Nanobody variants against a SnoaL-like domain protein

The target is a SnoaL-like domain protein with this sequence: MSIDQFAKDFTAAVREDRADDYTAMWADDIVSCEPGEGPMSRCEGREQLQQKHDWWNANAEVHSFECAGPYVVGDQFAVNYSMDVTMDGERNEFHETAIYTVRDGKIAEERFFYPTGE

The starting nanobody is: EVKLVESGGGLVQPGGSLRLSCAASGFTLNFHKVGWYRQTPGKQRDLVADIDLFGFTKYGDSVKGRFTISRDNTKNTVYLQMNSLKPEDTAVYYCAAKKNSNSDYDYWGQGTQVTVSS

This is the structural model for those sequences.
């Protein structure tokens, strides 16, 4: 499978909230990085990343969710996420870019970029 | 046994500083938002500061710029640095932790007294 088709399949699974499909595309040793300096700002391995997704699913009320992309360059692709979410009683719009690195037909790394307010 | 233990309270003069600690035992704080609350007699507990799983913080208006919340997950501990203390900061300070941001706190500490007076 080409990285172009892989990226399209992954992005479609995320867009459609098909968790069994997109988590199957994770490498066993996947690394997930976000801005910030909390315990969940870096997840190593499928178990920790699944725990972060479980937390998100239990805590975020998603009103709208959009994906722009994928945008493929070499062994990586980017997706831009826009979402309207209520969490802890506060409704906010979030915009973030994720860059995924593909190795051996799996997502080896995901790295998120968004503003961290001061 | 699962518990939160506050320490670092005491008597301090106006303008002084204290550092409160909240240590968790029997569980890890990795998946918890942790907050400091304070209570004076006859009043409800007020949010002082909280810190989430990603290290992002929120402060009550009366303490913003004077207090700093932080977490050290290698020590399973959250801190509240209290600077420029005022008599109105006198209260019992409680640490609390929750996994679900849309629910009540799962755990509360026993509280530590902070008294600001000359």

All structures and changes in binding described here are computed predictions, and none has been checked by measurement.

The first design carries S101->P in the nanobody's CDR3 loop, and predicted affinity falls. Serine hydrogen-bonds to target N59 through both its backbone and its side chain, and rests against target D88. Proline has neither a hydroxyl nor a backbone NH, so it probably cannot keep those bonds, though the variant has no reliable model to show this. The starting sequence remains the current lead, the design on which each new variant is built.

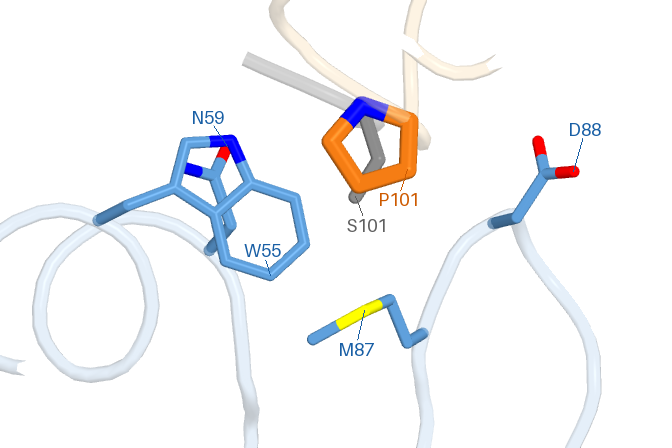
S101->P beside target W55, N59, M87 and D88, with the old side chain in gray, the new one in orange and target residues in blue. The close-ups each come from a single predicted structure, whose polar contacts are dashed; only those that persist from model to model count as bonds in the text.

Pairing L53->A in CDR2 with K99->N in CDR3 gives a design that is expected to be a much weaker binder. In the lead, L53 lies against target M40 and W55 and shares a backbone hydrogen bond with M40, while the backbone of binder K99 bonds to W55. Alanine would leave much of that hydrophobic patch uncovered, but the new binding geometry is uncertain and either mutation could be responsible.

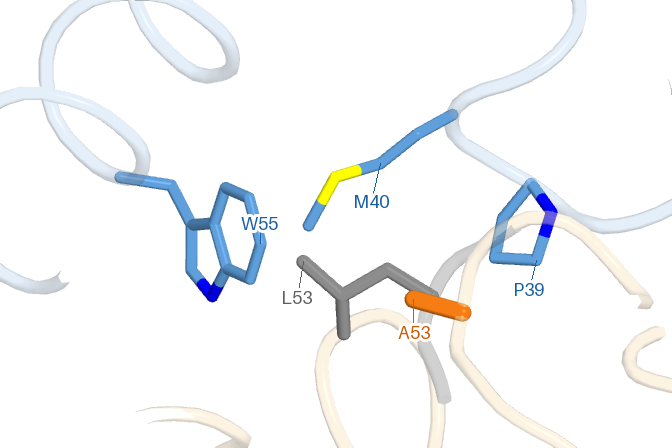
L53->A with target P39, M40 and W55.

With N100->W in CDR3, the design underperforms badly in silico. The asparagine only grazes target A58 and N59, so lost contacts do not explain the drop. The loop may be unable to accommodate a bulky indole ring in its bound shape.

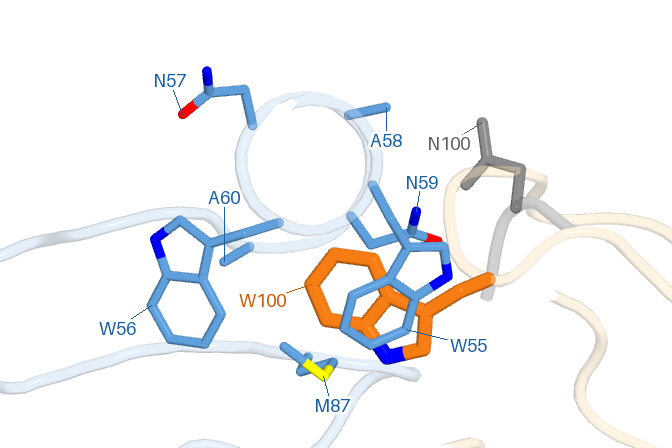
N100->W overlaid on the lead's pose, near target W55, A58, N59 and M87.

F54->R in CDR2 sends predicted affinity sharply down. The phenylalanine nestles among target E34, M40, K52 and W55, and its backbone hydrogen-bonds to target E37, G38 and S41. The arginine variant cannot be placed with confidence, but a flexible, charged chain is plausibly a poor substitute for a flat, nonpolar ring in this pocket.

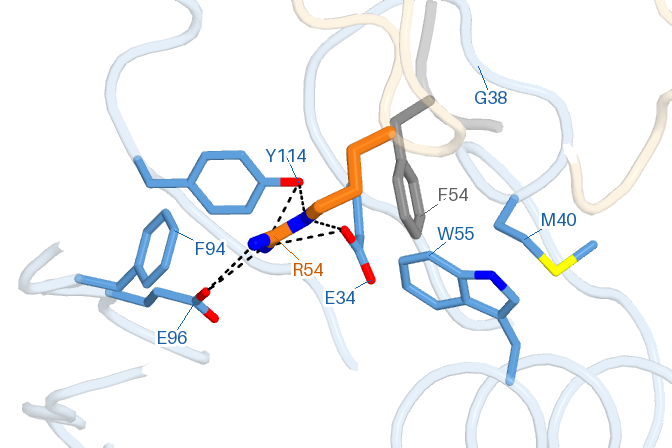
F54->R among target E34, M40, W55 and Y114.

The next design combines F31->L in CDR1 with L53->D, and it is expected to bind far more weakly. Binder F31 touches target M40 and Q51, so both mutations alter the surface that meets M40. Putting a carboxylate against methionine and tryptophan is likely to be costly, although the two effects cannot be separated.

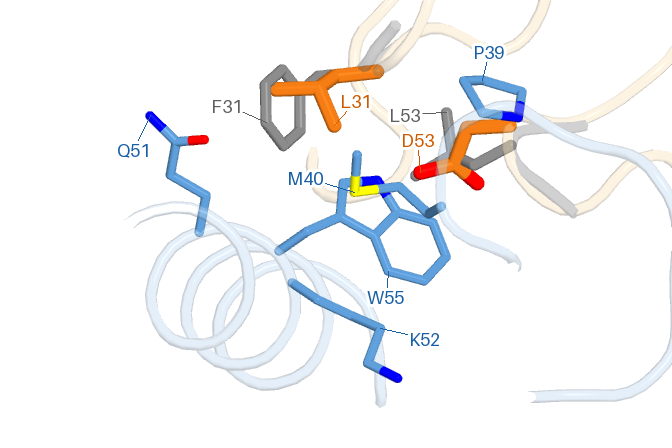
L53->D and F31->L overlaid on the lead's pose, with target M40, Q51, K52 and W55.

L53->F together with K98->G in CDR3 also lowers predicted affinity steeply. Glycine cannot form the salt bridge that K98 makes with target D88, and it may loosen the loop. Phenylalanine keeps position 53 hydrophobic but could be too large for the space beside target M40 and W55. Without a dependable structure, both explanations remain open.

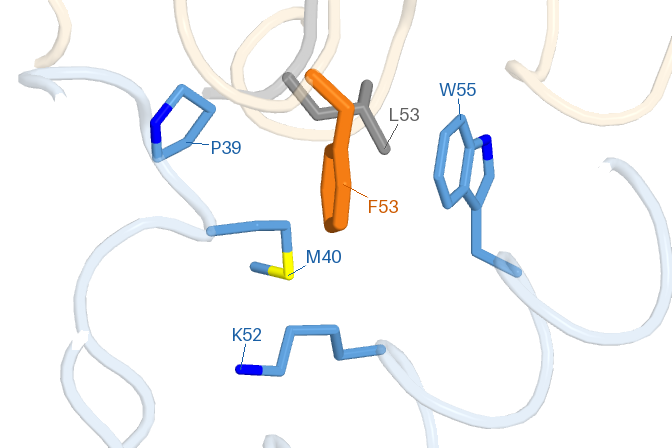
L53->F overlaid on the lead's pose, beside target P39, M40, K52 and W55.

A design with L53->T and the CDR3 mutation N102->R underperforms in silico. N102 hydrogen-bonds to the target backbone at N59 and D88, a short reach that arginine may struggle to reproduce. Threonine, meanwhile, brings a hydroxyl to a hydrophobic contact. Either could account for the loss.

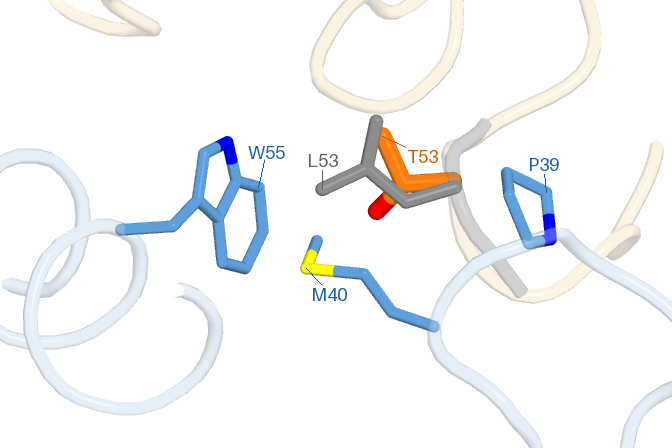
L53->T next to target P39, M40 and W55.

When L53->K is combined with G55->N, both in CDR2, predicted affinity falls a long way. Lysine puts a charge where leucine met target M40 and W55, and asparagine adds a side chain where glycine just brushed target E37 and G38. No trustworthy complex emerges, so a buried charge and a strained loop are only candidate causes. The starting sequence is still the current lead.

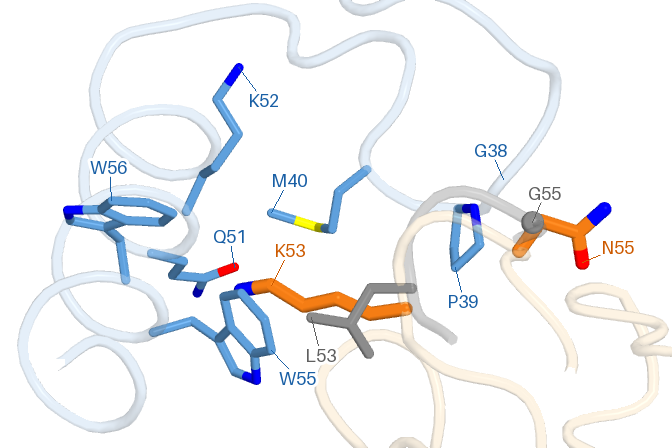
L53->K and G55->N with target G38, P39, M40 and W55.

F56->Y in CDR2 leaves predicted affinity about level. Either ring lies against target G36, Y114 and T116, and tyrosine adds hydrogen bonds to Y114 and the backbone of G36. Those bonds may simply repay the cost of pulling the hydroxyl out of water. The lead keeps its phenylalanine.

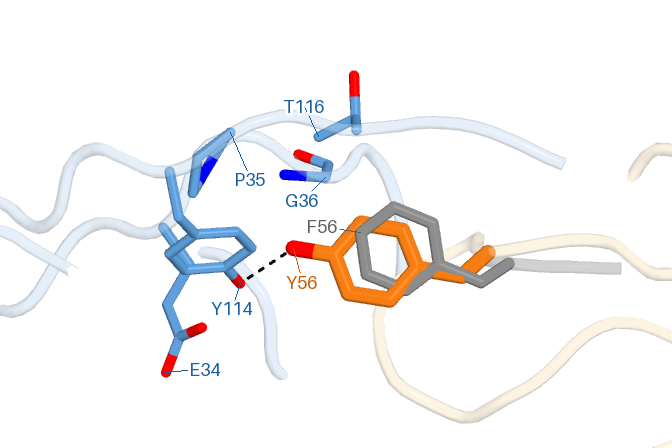
F56->Y beside target G36, Y114 and T116.

The same substitution two residues earlier, F54->Y, is expected to make a much weaker binder. The variant has no reliable bound structure, but its only chemical difference is a hydroxyl. That suggests the pocket formed by target E34, M40, K52 and W55 has little tolerance for extra length or polarity at the ring's tip.

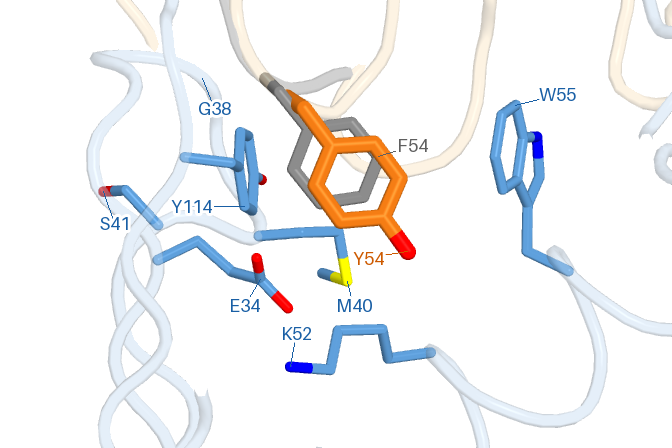
F54->Y among target E34, M40, K52 and W55.

With F31->T in CDR1, the design outperforms the lead in silico. Phenylalanine leaned on target M40 and Q51, whereas threonine makes no consistent contact, so the contacts do not explain the gain. A small polar residue may simply suit the loop better than a large ring does. This design becomes the current lead.

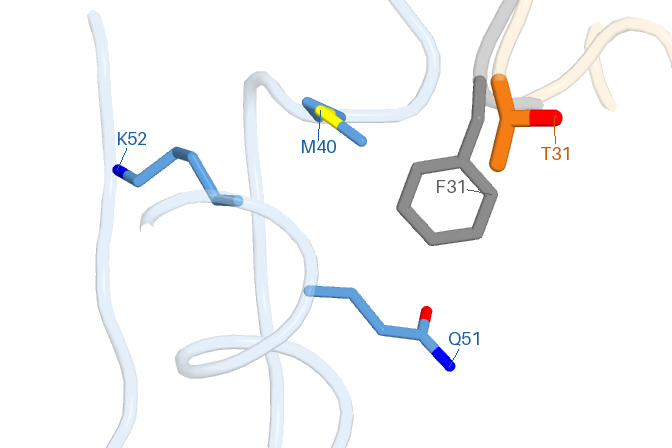
F31->T near target M40, Q51 and K52.

On that background, G55->Q and K58->I in CDR2 cause a large drop in predicted affinity. Isoleucine cannot keep the salt bridge from binder K58 to target E90, and glutamine adds bulk close to target E37 and G38. The bound arrangement is uncertain, and neither mutation is carried forward.

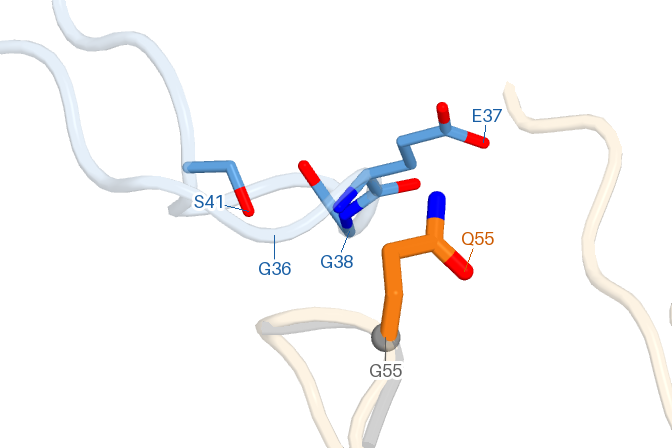
G55->Q overlaid on the lead's pose, with target G36, E37, G38 and S41.

G55->N on its own underperforms the current lead in silico. Asparagine actually touches more of the target than glycine did, settling against E37 and G38 and hydrogen-bonding to the E37 backbone. Glycine can adopt backbone angles that are awkward for other residues, so the extra contact may come at the price of strain in this turn.

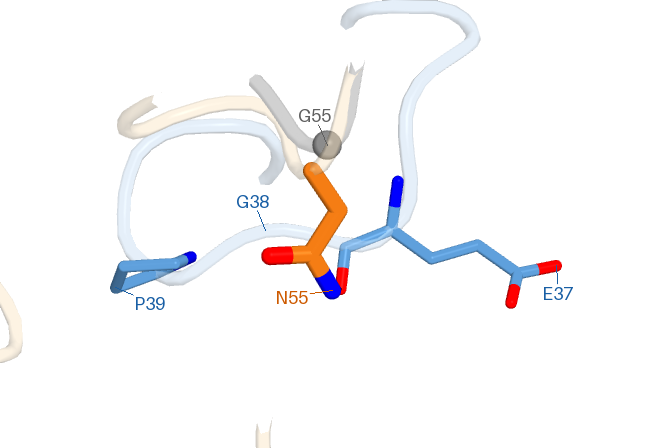
G55->N beside target E37, G38 and P39.

Predicted affinity falls heavily with F54->V. Valine is hydrophobic, but it is short and branched, and probably cannot fill the space the ring occupied between target M40, K52 and W55. Although the variant yields no convincing pose, the result suggests that this pocket selects for shape as well as hydrophobicity.

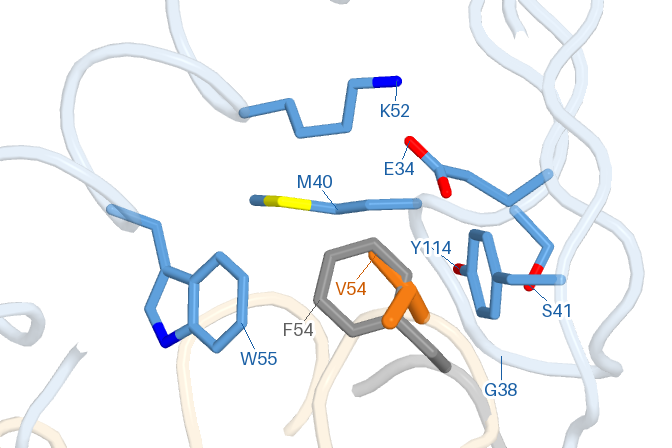
F54->V among target E34, M40, K52 and W55.

K99->Y in CDR3 is expected to make a much stronger binder. In the current lead, lysine only skims target W55 and N59. Tyrosine lies against target W55 and A58 and hydrogen-bonds to the W55 backbone, while its own backbone bonds to W55 and N59. A broad ring plausibly covers this helix surface better than a mobile, charged chain. Elsewhere, binder F56 gains a contact with target P35, and the salt bridge from binder K58 to target E90 disappears. The new lead carries T31 and Y99.

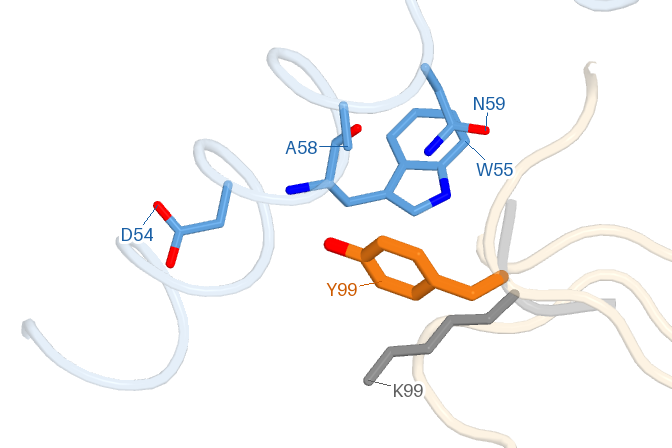
K99->Y against target D54, W55, A58 and N59.

Adding N30->D in CDR1 and L53->P raises predicted affinity. Both positions keep their partners: residue 30 rests on target P39, and residue 53 retains its contacts with target M40 and W55 and its backbone bond to M40. Binder T31 also gains a backbone hydrogen bond to target W55. Proline may stiffen CDR2 while supplying a compact nonpolar surface, but neither mutation is tested alone, so the credit belongs to the pair. Both join the current lead.

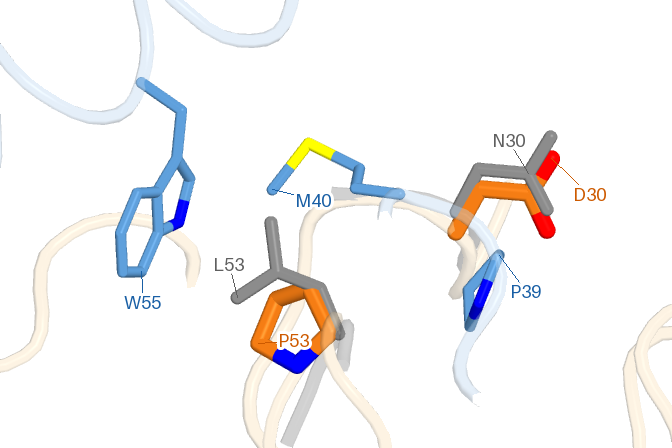
L53->P and N30->D with target P39, M40 and W55.

A design with F54->R and S101->G underperforms this lead by a wide margin in silico. Arginine still touches target W55 and keeps the backbone bond to S41, but it loses the packing with target E34, M40 and K52 and the backbone bonds to E37 and G38. Glycine keeps its backbone bond to target N59 while giving up serine's side-chain bond and the contact with D88. Binder F56 also slips off target G36. Since F54->R was very damaging alone, it probably explains much of the loss.

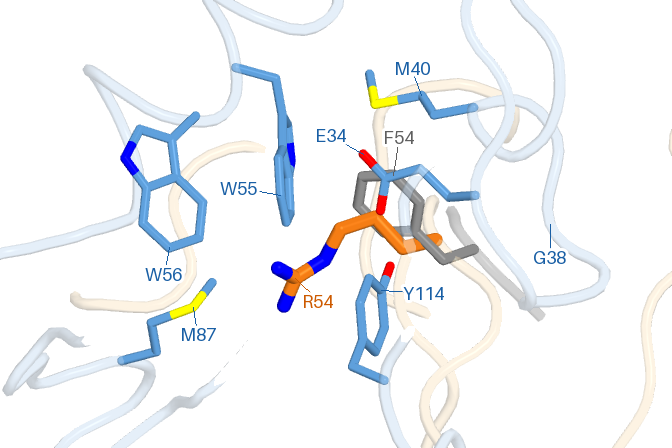
F54->R with target E34, G38, M40 and W55.

F54->Y, applied this time to the lead containing P53, is expected to weaken binding. Tyrosine reaches the same target residues as phenylalanine and makes the same backbone bonds, so the contacts offer no explanation. A hydroxyl buried without a hydrogen-bond partner would be consistent with both tyrosine results.

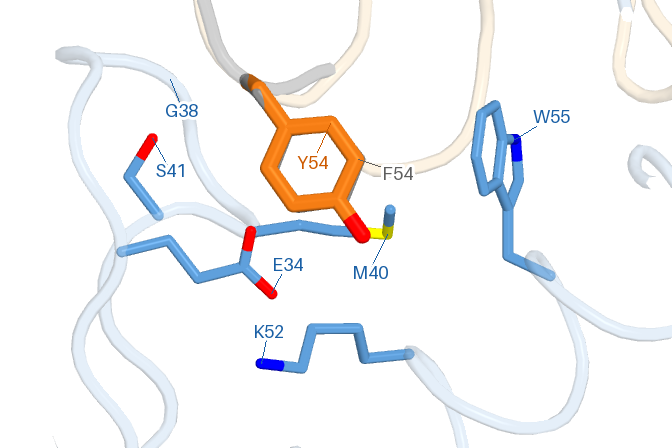
F54->Y with target E34, M40, S41, K52 and W55.

With Y99->R, predicted affinity drops sharply. The backbone bond to target N59 survives, but the packing against target W55 and A58 is gone, and binder N100 loses its hydrogen bond to the A58 backbone. Arginine and lysine both trail tyrosine here, which supports the idea that the ring matters. The lead keeps Y99.

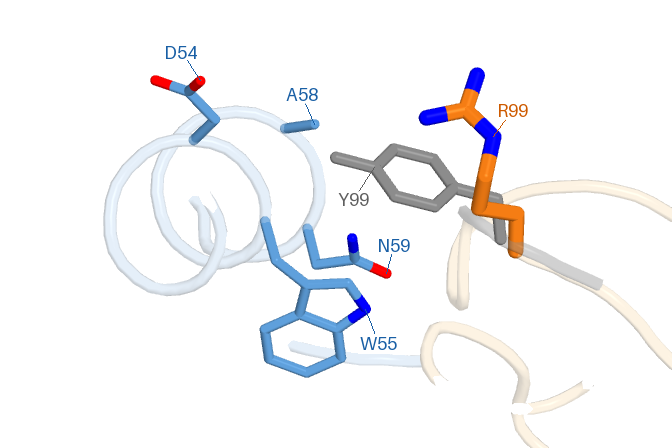
Y99->R beside target D54, W55, A58 and N59.

The best design overall carries N30->D, F31->T, L53->P and K99->Y. Its interface is modelled with confidence, and it is expected to be a much stronger binder than the starting nanobody.

Its sequence is: EVKLVESGGGLVQPGGSLRLSCAASGFTLDTHKVGWYRQTPGKQRDLVADIDPFGFTKYGDSVKGRFTISRDNTKNTVYLQMNSLKPEDTAVYYCAAKYNSNSDYDYWGQGTQVTVSS

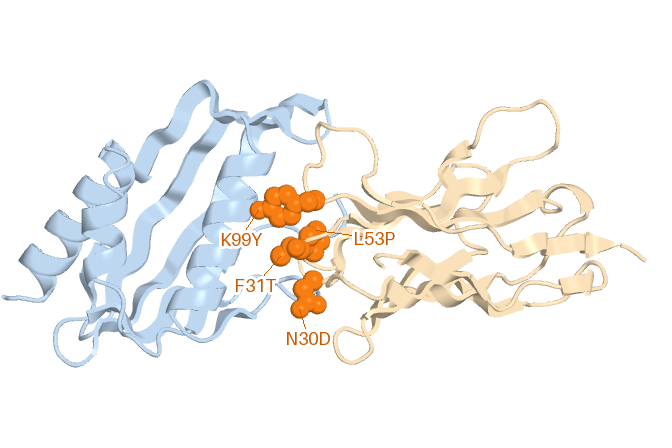
The final complex, with the target in pale blue, the nanobody in pale orange and the side chains that differ from the start as orange spheres.

Against this target, the predictions favor two aromatic residues on the binder, both touching target W55. Position 54 calls for phenylalanine, with its ring among target E34, M40, K52 and W55 and its backbone bonded to the loop from E37 to S41. Arginine, valine and even tyrosine do worse there. Position 99 favors tyrosine, lying across target W55 and A58, over a long, positively charged side chain.

Around binder F54, the preferred pattern is a medium-sized nonpolar residue at 53, glycine at 55, and phenylalanine or tyrosine at 56. Proline at 53 does best in combination with D30, while designs with alanine, threonine, phenylalanine or a charge there all fare worse, though always alongside a second mutation. In CDR1, threonine is preferred to phenylalanine at 31.

The best model also keeps a polar network, with binder K33 and K98 forming salt bridges to target D88, and binder S101 and N102 hydrogen-bonding to target N59. The predictions argue for preserving that network and for avoiding tryptophan at 100 or proline at 101. They also caution against adding hydrogen bonds for their own sake, since the new ones at positions 55 and 56 bring no predicted gain.